Side-chain swaps in a nanobody against a Parabacteroides DUF4494 domain-containing protein

The nanobody covers a largely helical surface of the DUF4494 domain-containing protein from Parabacteroides, together with neighbouring loops and part of a strand. Nonpolar, acidic and basic side chains all lie within this site. All structures and outcomes here are computed, and none has experimental confirmation.

Target sequence: MNEITKSFELISIKNNHLKTRYEENVFATNDTHVITYENTAPIHPDLFNSMQRLTTHVAAITGMMIFDDNIRVGGFQRQNIGDAQLVTIYAYIILSAANRKKAEDTEPKTTGNMAVRLYIGRDEYPDIDLLLEDLSQCEREANLYISQGKSFAQEKSIKLDNEDMNLLNPAA

Starting nanobody: QVQLVESGGGLVRTGGSLRLSCAASGSDFGFFSMKWYRQAPGLQREWIATISRLGRVEYASSVEGRFTGSRENEETVYLYLNNLEPEDTAVYYCEVLVPQLDEIYWGQGTQVTVSS

Folding the sequences together gives this model.
């Protein structure tokens, strides 16, 4: 089967699941299928990593590089608006301090989602080409999840355990 | 596992220069931002610079114009310390987050001592 080309409009990894909306073209009839996809299989670490590569761009665009260790990206949208494309990156901030001990915390406190918007072709962003490449990587990983079942359940992963030490000494 | 190793510290006179290095290893997913901090005796750890995955650098106001960060690759960053003053005396640390592990890793530190 030839490569399937999906035009992703929304990719979300909320709750460690892929939720997405994308378009597929059907023959030369100008029919376009809009598909909303959600699956309960946990996302693959590669999809998670590709999504977190976007934190660099969020930090740069918002001027928050000092706090970028606490930035996470949960999804993004692409929307055509006239002759421009609006990219919206949905990020949140983990409110725990750096070097926090997580022995009693099962889930860290976070902000709600913040939307970071950039109009491709209008807004000035020095690393726009790298942003577009990082978005495309997320889309490739989402496609692998959908088309080939690439999920956490098919590949072992070691979950991070809570650290026993709560030392302010960085040599710990 | 993830390890960070700083190097390049030493004793230098006021007005002198040093180059610090940080090398990270042990992550299959690479490294994102790498940061420089310092801790002077009796003080809290102070953020100095962040070097993004893309090589962009932001500096604390206390060192802007005197210190320059750079990134060789995903695993190695430098901090060039110029026009050093006694107030710059500290242990300098690098730091990296590995989001997949939800952990922040620190190096052992490298001592910079600036004499008058």
């Amino acid at each position: 089967m030839n490569e399937i080309t999906k035009s992703f409009e929304l990719i979300s990894i909320k709750n460690n699941h892929l939720k997405t909306r994308y378009e597929e073209n059907v023959f030369a009839t100008n029919d376009t299928h809009v598909i909303t996809y959600e699956n309960t299989a946990p996302i693959h670490p590669d999809l998670f990593n590709s999504m977190q590569r976007l934190t660099t761009h969020v930090a740069a665009i918002t001027g928050m590089m000092i706090f970028d260790d606490n930035i996470r990206v949960g999804g993004f949208q692409r929307q055509n608006i006239g002759d421009a494309q609006l990219v919206t990156i949905y990020a949140y901030i983990i409110l725990s301090a750096a070097n926090r001990k997580k022995a009693e915390d099962t889930e860290p406190k976070t902000t709600g989602n913040m939307a970071v918007r950039l109009y491709i072709g209008r807004d000035e962003y020095p690393d726009i080409d790298l942003l577009l490449e990082d978005l495309s990587q997320c889309e490739r990983e989402a496609n692998l999840y959908i088309s080939q079942g690439k999920s956490f359940a098919q590949e072992k992963s070691i979950k991070l355990d809570n650290e026993d030490m709560n030392l302010l000494n960085p040599a710990a | 596992q993830v390890q960070l190793v700083e190097s390049g510290g030493g004793l230098v006179r006021t007005g002198g220069s040093l180059r610090l290095s940080c090398a990270a290893s042990g992550s299959d997913f690479g490294f994102f931002s790498m940061k420089w901090y310092r801790q002077a005796p009796g003080l809290q750890r102070e953020w100095i610079a962040t070097i993004s995955r893309l090589g962009r650098v932001e500096y604390a106001s206390s060192v802007e114009g005197r210190f320059t960060g750079s990134r060789e690759n995903e695993e190695t960053v430098y901090l060039y310390l110029n026009n050093l003053e006694p107030e710059d005396t500290a242990v300098y640390y690098c730091e990296v987050l590995v989001p997949q592990l939800d952990e922040i890793y620190w190096g052992q530190g490298t001592q910079v001592t600036v004499s008058s």

Numbering is sequential along each chain and follows no antibody scheme. Of the binder's three binding loops, CDR1 lies against target P45, N49, Q52 and R53 and reaches the acidic pair D68 and D69. CDR2 meets target R53, T56, M65, D127 and L130, while CDR3 meets target F48, Q52, D69 and R72. Each trial makes one swap in the parent sequence, meaning the best design so far, and is compared with it.

Trial 1 makes R53->Y in CDR2, which is predicted to be strongly detrimental to binding. The binder's arginine forms a salt bridge with target D134 and, despite the like charge, rests against the target's own R53 and hydrogen-bonds to its backbone. The tyrosine variant has no reliable bound structure, possibly because a neutral ring cannot replace that long, charged side chain.

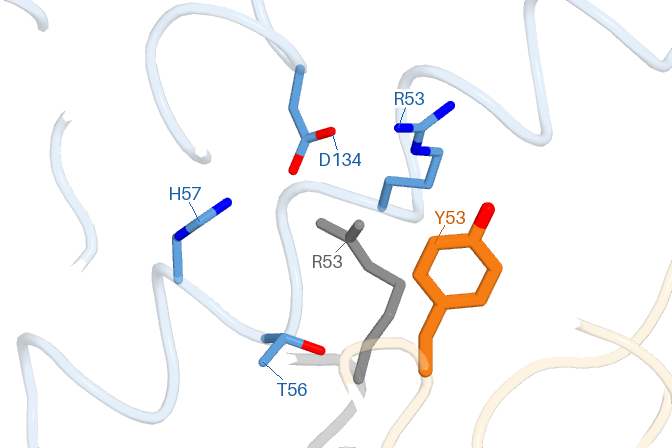
Binder R53->Y beside target R53, T56, H57 and D134, with the old side chain gray, the new one orange and target residues blue. Here and below, any dashes link polar atoms that lie close in one sampled model; a bond that most other predictions lack is treated as absent in the text.

In trial 2, should E58->V be adopted in CDR2, the target is expected to be held more tightly. Both side chains touch target M65, but nonpolar valine is probably a better neighbour for methionine than a carboxylate is. Binder R53 also gains contact with target T56. V58 enters the parent sequence.

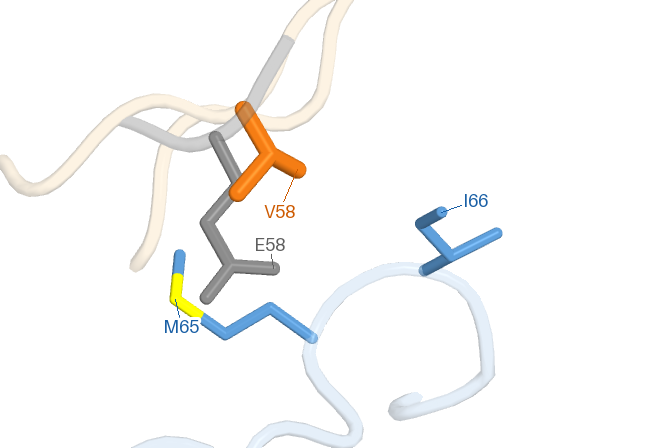
Binder E58->V with target M65 and I66.

Trial 3 makes K35->Y in CDR1, after which predicted binding is greatly reduced. The lysine hydrogen-bonds to the backbone of target I66 and pairs with target D68. The variant cannot be placed with confidence, and a likely reason is that tyrosine adds bulk while removing a positive charge from an acidic patch.

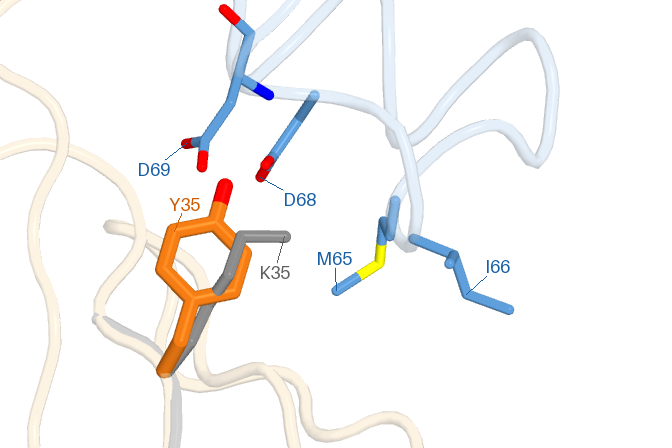
Binder K35->Y, laid onto the parent's pose, with target M65, I66, D68 and D69.

As far as predicted binding goes, L54->K in trial 4 is highly detrimental. This CDR2 leucine nestles among target T56, H57, D127 and L130. No dependable pose emerges with lysine, which suggests that the site prefers a nonpolar side chain even with an aspartate nearby.

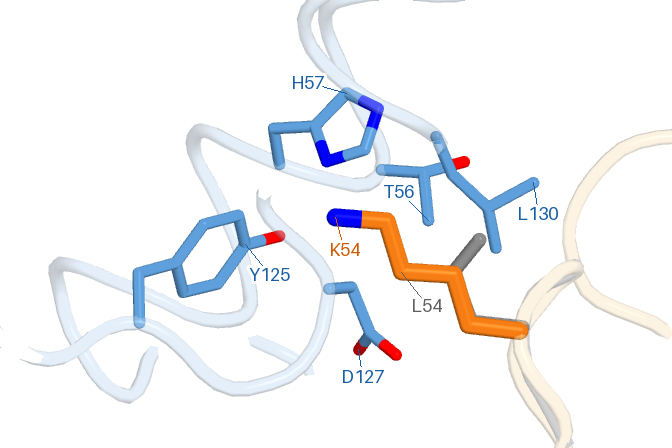
Binder L54->K, laid onto the parent's pose, with target T56, H57, Y125, D127 and L130.

With R53->W in trial 5, the target is expected to be held far more weakly. In the parent sequence, the binder's arginine hydrogen-bonds to target T56 as well as engaging target R53 and D134. Tryptophan leaves the binding geometry uncertain, so a larger ring appears to be no substitute either.

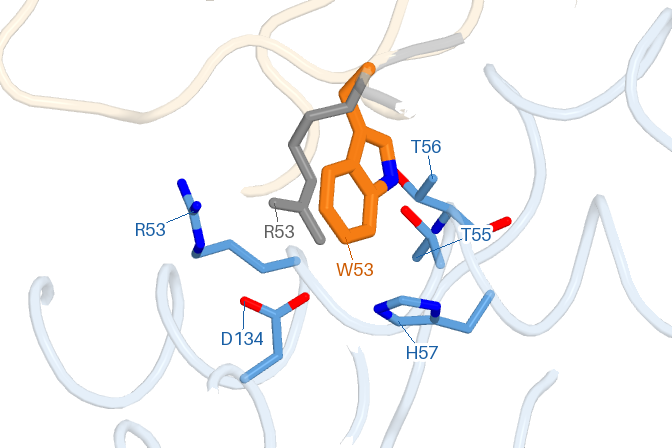
Binder R53->W, laid onto the parent's pose, with target R53, T55, T56, H57 and D134.

After R53->D in trial 6, computed binding falls sharply. Aspartate could in principle attract target R53, yet no convincing complex results. It is probably too short to make the arginine's contacts, and it may repel target D134.

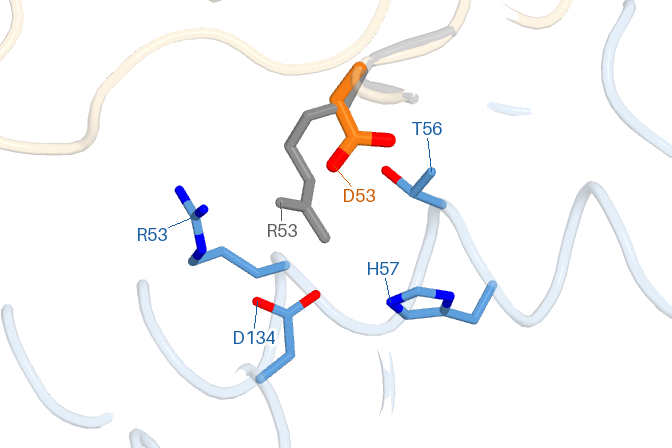
Binder R53->D, laid onto the parent's pose, with target R53, T56, H57 and D134.

Trial 7 makes S33->T in CDR1, a swap predicted to be detrimental. Threonine keeps the serine's hydrogen bond to target D68 and also presses against that residue. However, binder K35 loses its salt bridge to the same aspartate, and binder I104 loses contact with target A98. The extra methyl group may crowd this polar cluster.

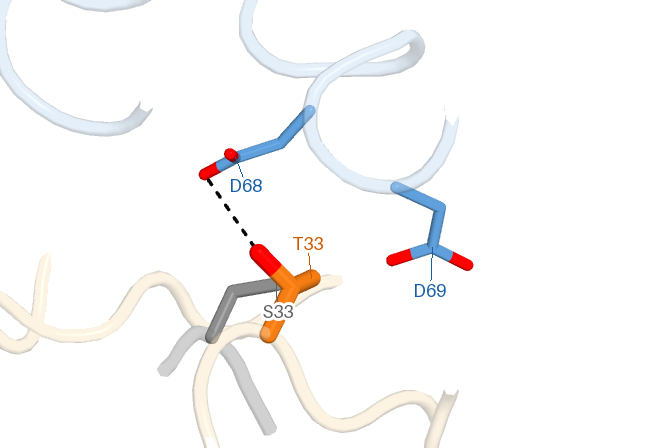
Binder S33->T with target D68 and D69.

In trial 8, should L97->Y be adopted in CDR3, the target is predicted to be held about equally tightly. Tyrosine preserves the leucine's contact with target D69 and adds packing and a hydrogen bond to target R72. Elsewhere, binder R56 meets target A60 and binder I104 leaves target A98. The added contacts bring no clear advantage, and L97 stays.

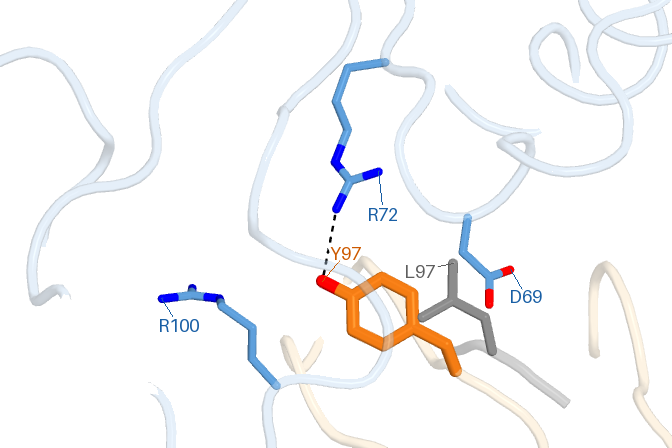
Binder L97->Y with target D69, R72 and R100.

After Q100->L in trial 9, predicted binding improves. The CDR3 glutamine only grazes target P45, F48 and N49, whereas leucine settles against P45 and F48. These nonpolar rings plausibly suit a hydrocarbon side chain better than an amide. Although binder I104 again loses target A98, L100 joins V58 in the parent sequence.

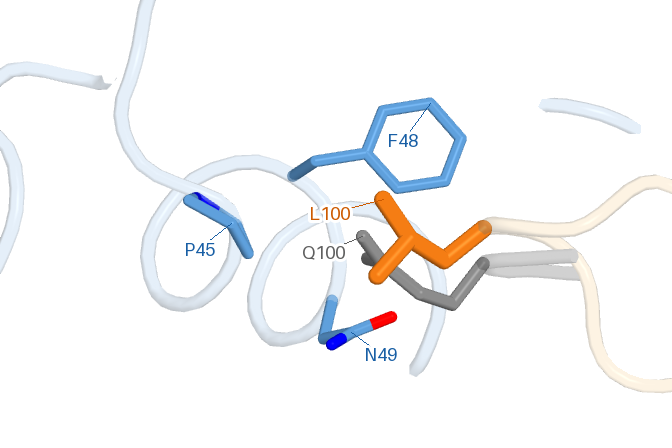
Binder Q100->L with target P45, F48 and N49.

Trial 10 repeats R53->Y on this parent sequence, and the predicted effect is again strongly detrimental. This time the contacts can be read: tyrosine leans on target R53 and hydrogen-bonds to it, but lacks the arginine's contact with target T56 and salt bridge to target D134. Binder F29 also trades packing against target N49 for a backbone hydrogen bond. Every replacement so far is consistent with a need for arginine's reach and charge.

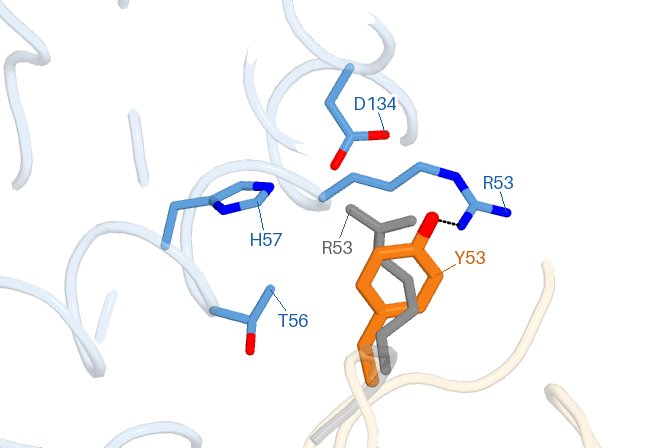
Binder R53->Y with target R53, T56, H57 and D134.

With L54->H in trial 11, the target is expected to be held much more weakly. Leucine touches target T56, D127 and L130, while histidine touches target H57 and L130. The adjacent binder R53 also loses its hydrogen bond to the target backbone. As with lysine, a more polar side chain of different shape seems to fit poorly.

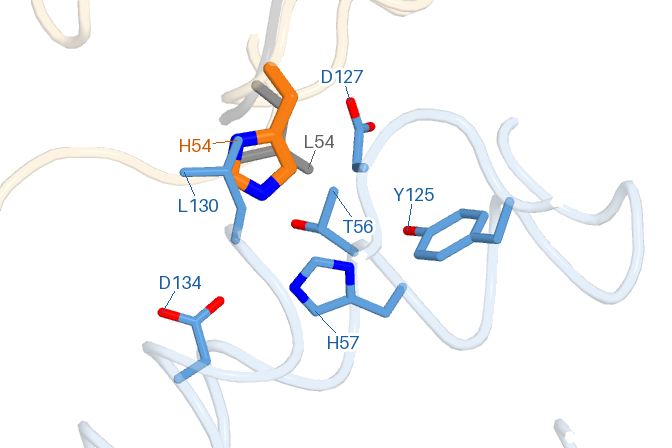
Binder L54->H with target T56, H57, Y125, D127, L130 and D134.

Modelled binding after L97->E, in trial 12, is greatly reduced. Where leucine rests on target D69, glutamate places a second negative charge. Binder K35 loses contacts with target I66, D68 and D69, although binder S52 gains one with target M65. Repulsion may therefore unsettle the neighbouring interactions too.

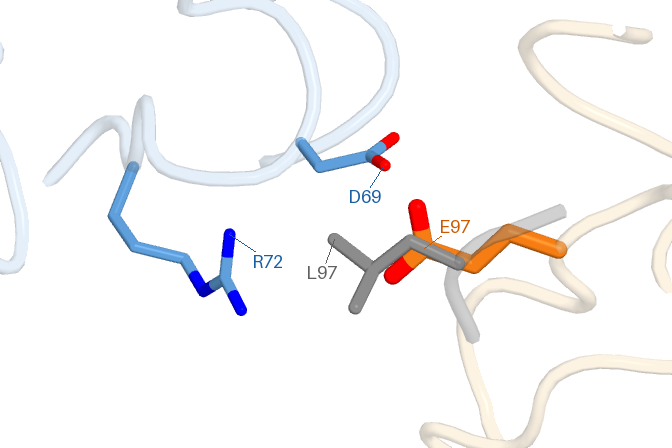
Binder L97->E with target D69 and R72.

As far as predicted binding goes, G30->L in trial 13 is beneficial. This CDR1 glycine makes no consistent contact, but leucine lies across target N49, Q52 and R53. Binder F32 shifts from target R53 to T55, binder F29 stops packing against target N49, and binder K35 loses its hydrogen bond to target I66. The leucine's coverage of the helix apparently outweighs these losses, and L30 is carried forward.

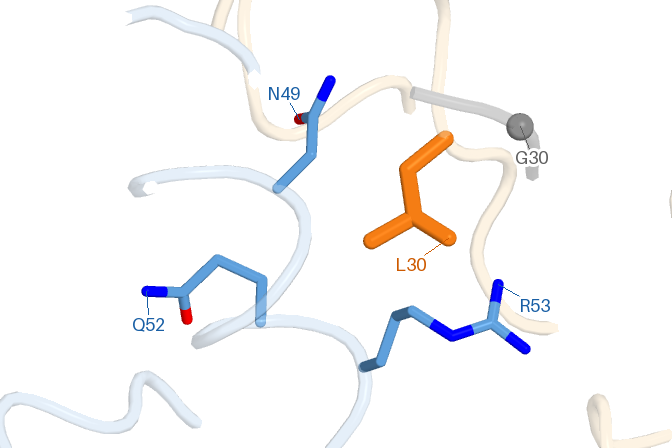
Binder G30->L, with the old binder laid onto the new pose, beside target N49, Q52 and R53.

In trial 14, should V58->W be adopted, the predicted hold on the target stays about the same. Valine touches target M65 and I66, and tryptophan only M65. Binder L54, R56 and P99 lose contact with target L130, A60 and F48, respectively. The contacts do not explain why these losses are tolerated, and V58 is retained.

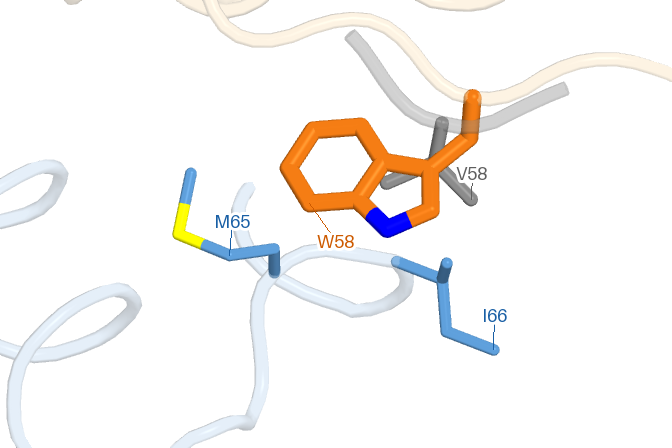
Binder V58->W with target M65 and I66.

After L97->D in trial 15, computed binding drops steeply. Aspartate touches target D69 as leucine does, but brings a like charge. It forms a salt bridge with target R72 while binder D102 loses its own, and binder L30 leaves target Q52. Binder K35 regains its hydrogen bond to target I66 and binder P99 reaches target R72, evidently without compensating. Both acidic swaps here point to repulsion from target D69.

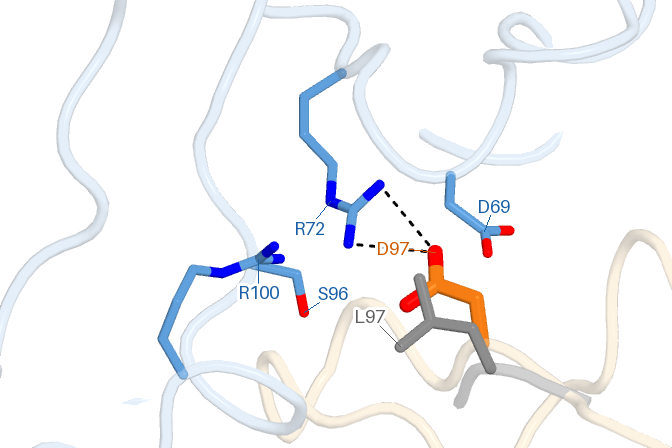
Binder L97->D with target D69, R72, S96 and R100.

Trial 16 makes P99->R in CDR3, which is predicted to be detrimental. Arginine keeps the proline's contacts with target F48 and Q52, adds T55 and R72, and hydrogen-bonds to the target backbone at D68 and I71. Meanwhile binder L30, F32 and R56 lose target Q52, T55 and A60, respectively, though F32 regains target R53. Positive charge beside target R72, or the loss of proline's rigidity, may cost more than the new contacts supply.

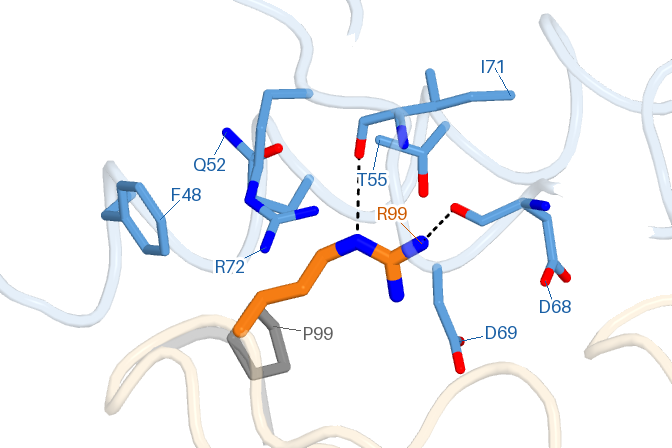
Binder P99->R with target F48, Q52, T55, D68, D69, I71 and R72.

The best design overall carries G30->L, E58->V and Q100->L. It is predicted to bind far better than the starting nanobody, and its interface is modelled with confidence.

Final sequence: QVQLVESGGGLVRTGGSLRLSCAASGSDFLFFSMKWYRQAPGLQREWIATISRLGRVVYASSVEGRFTGSRENEETVYLYLNNLEPEDTAVYYCEVLVPLLDEIYWGQGTQVTVSS

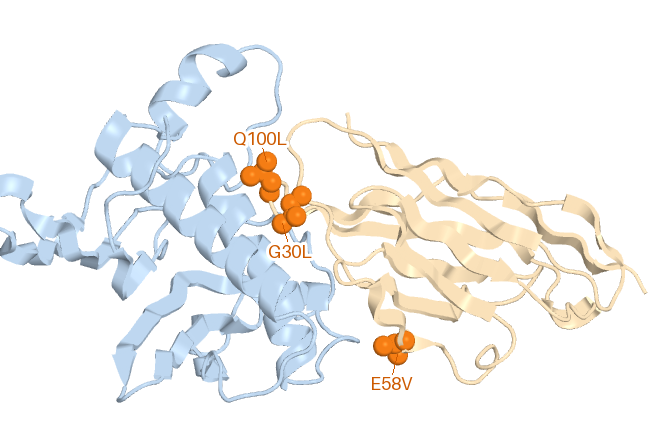
The whole final complex, with the target pale blue, the binder pale orange and side chains that differ from the start as orange spheres.

For this target, the predictions favor nonpolar side chains of moderate size around a set of preserved polar contacts. Leucine suits binder position 30 against target N49, Q52 and R53, position 54 against target T56, D127 and L130, and position 100 against target P45 and F48. Valine suffices at binder position 58 beside target M65 and I66. The polar residues to keep are binder S33 and K35, facing target D68 and D69, and binder R53 alongside target R53 and T56. That arginine's salt bridge to target D134 is absent from the final model, so its value may also lie in packing and in hydrogen bonding to the backbone. Binder position 97 accepts uncharged leucine or tyrosine, and position 99 does better with proline than with arginine.

In the binder, the predictions disfavor acids at 97, aromatic rings or aspartate at 53, lysine or histidine at 54, tyrosine at 35 and threonine at 33. They also suggest that extra contacts alone are a poor guide, particularly when a swap brings a new like charge close to the target.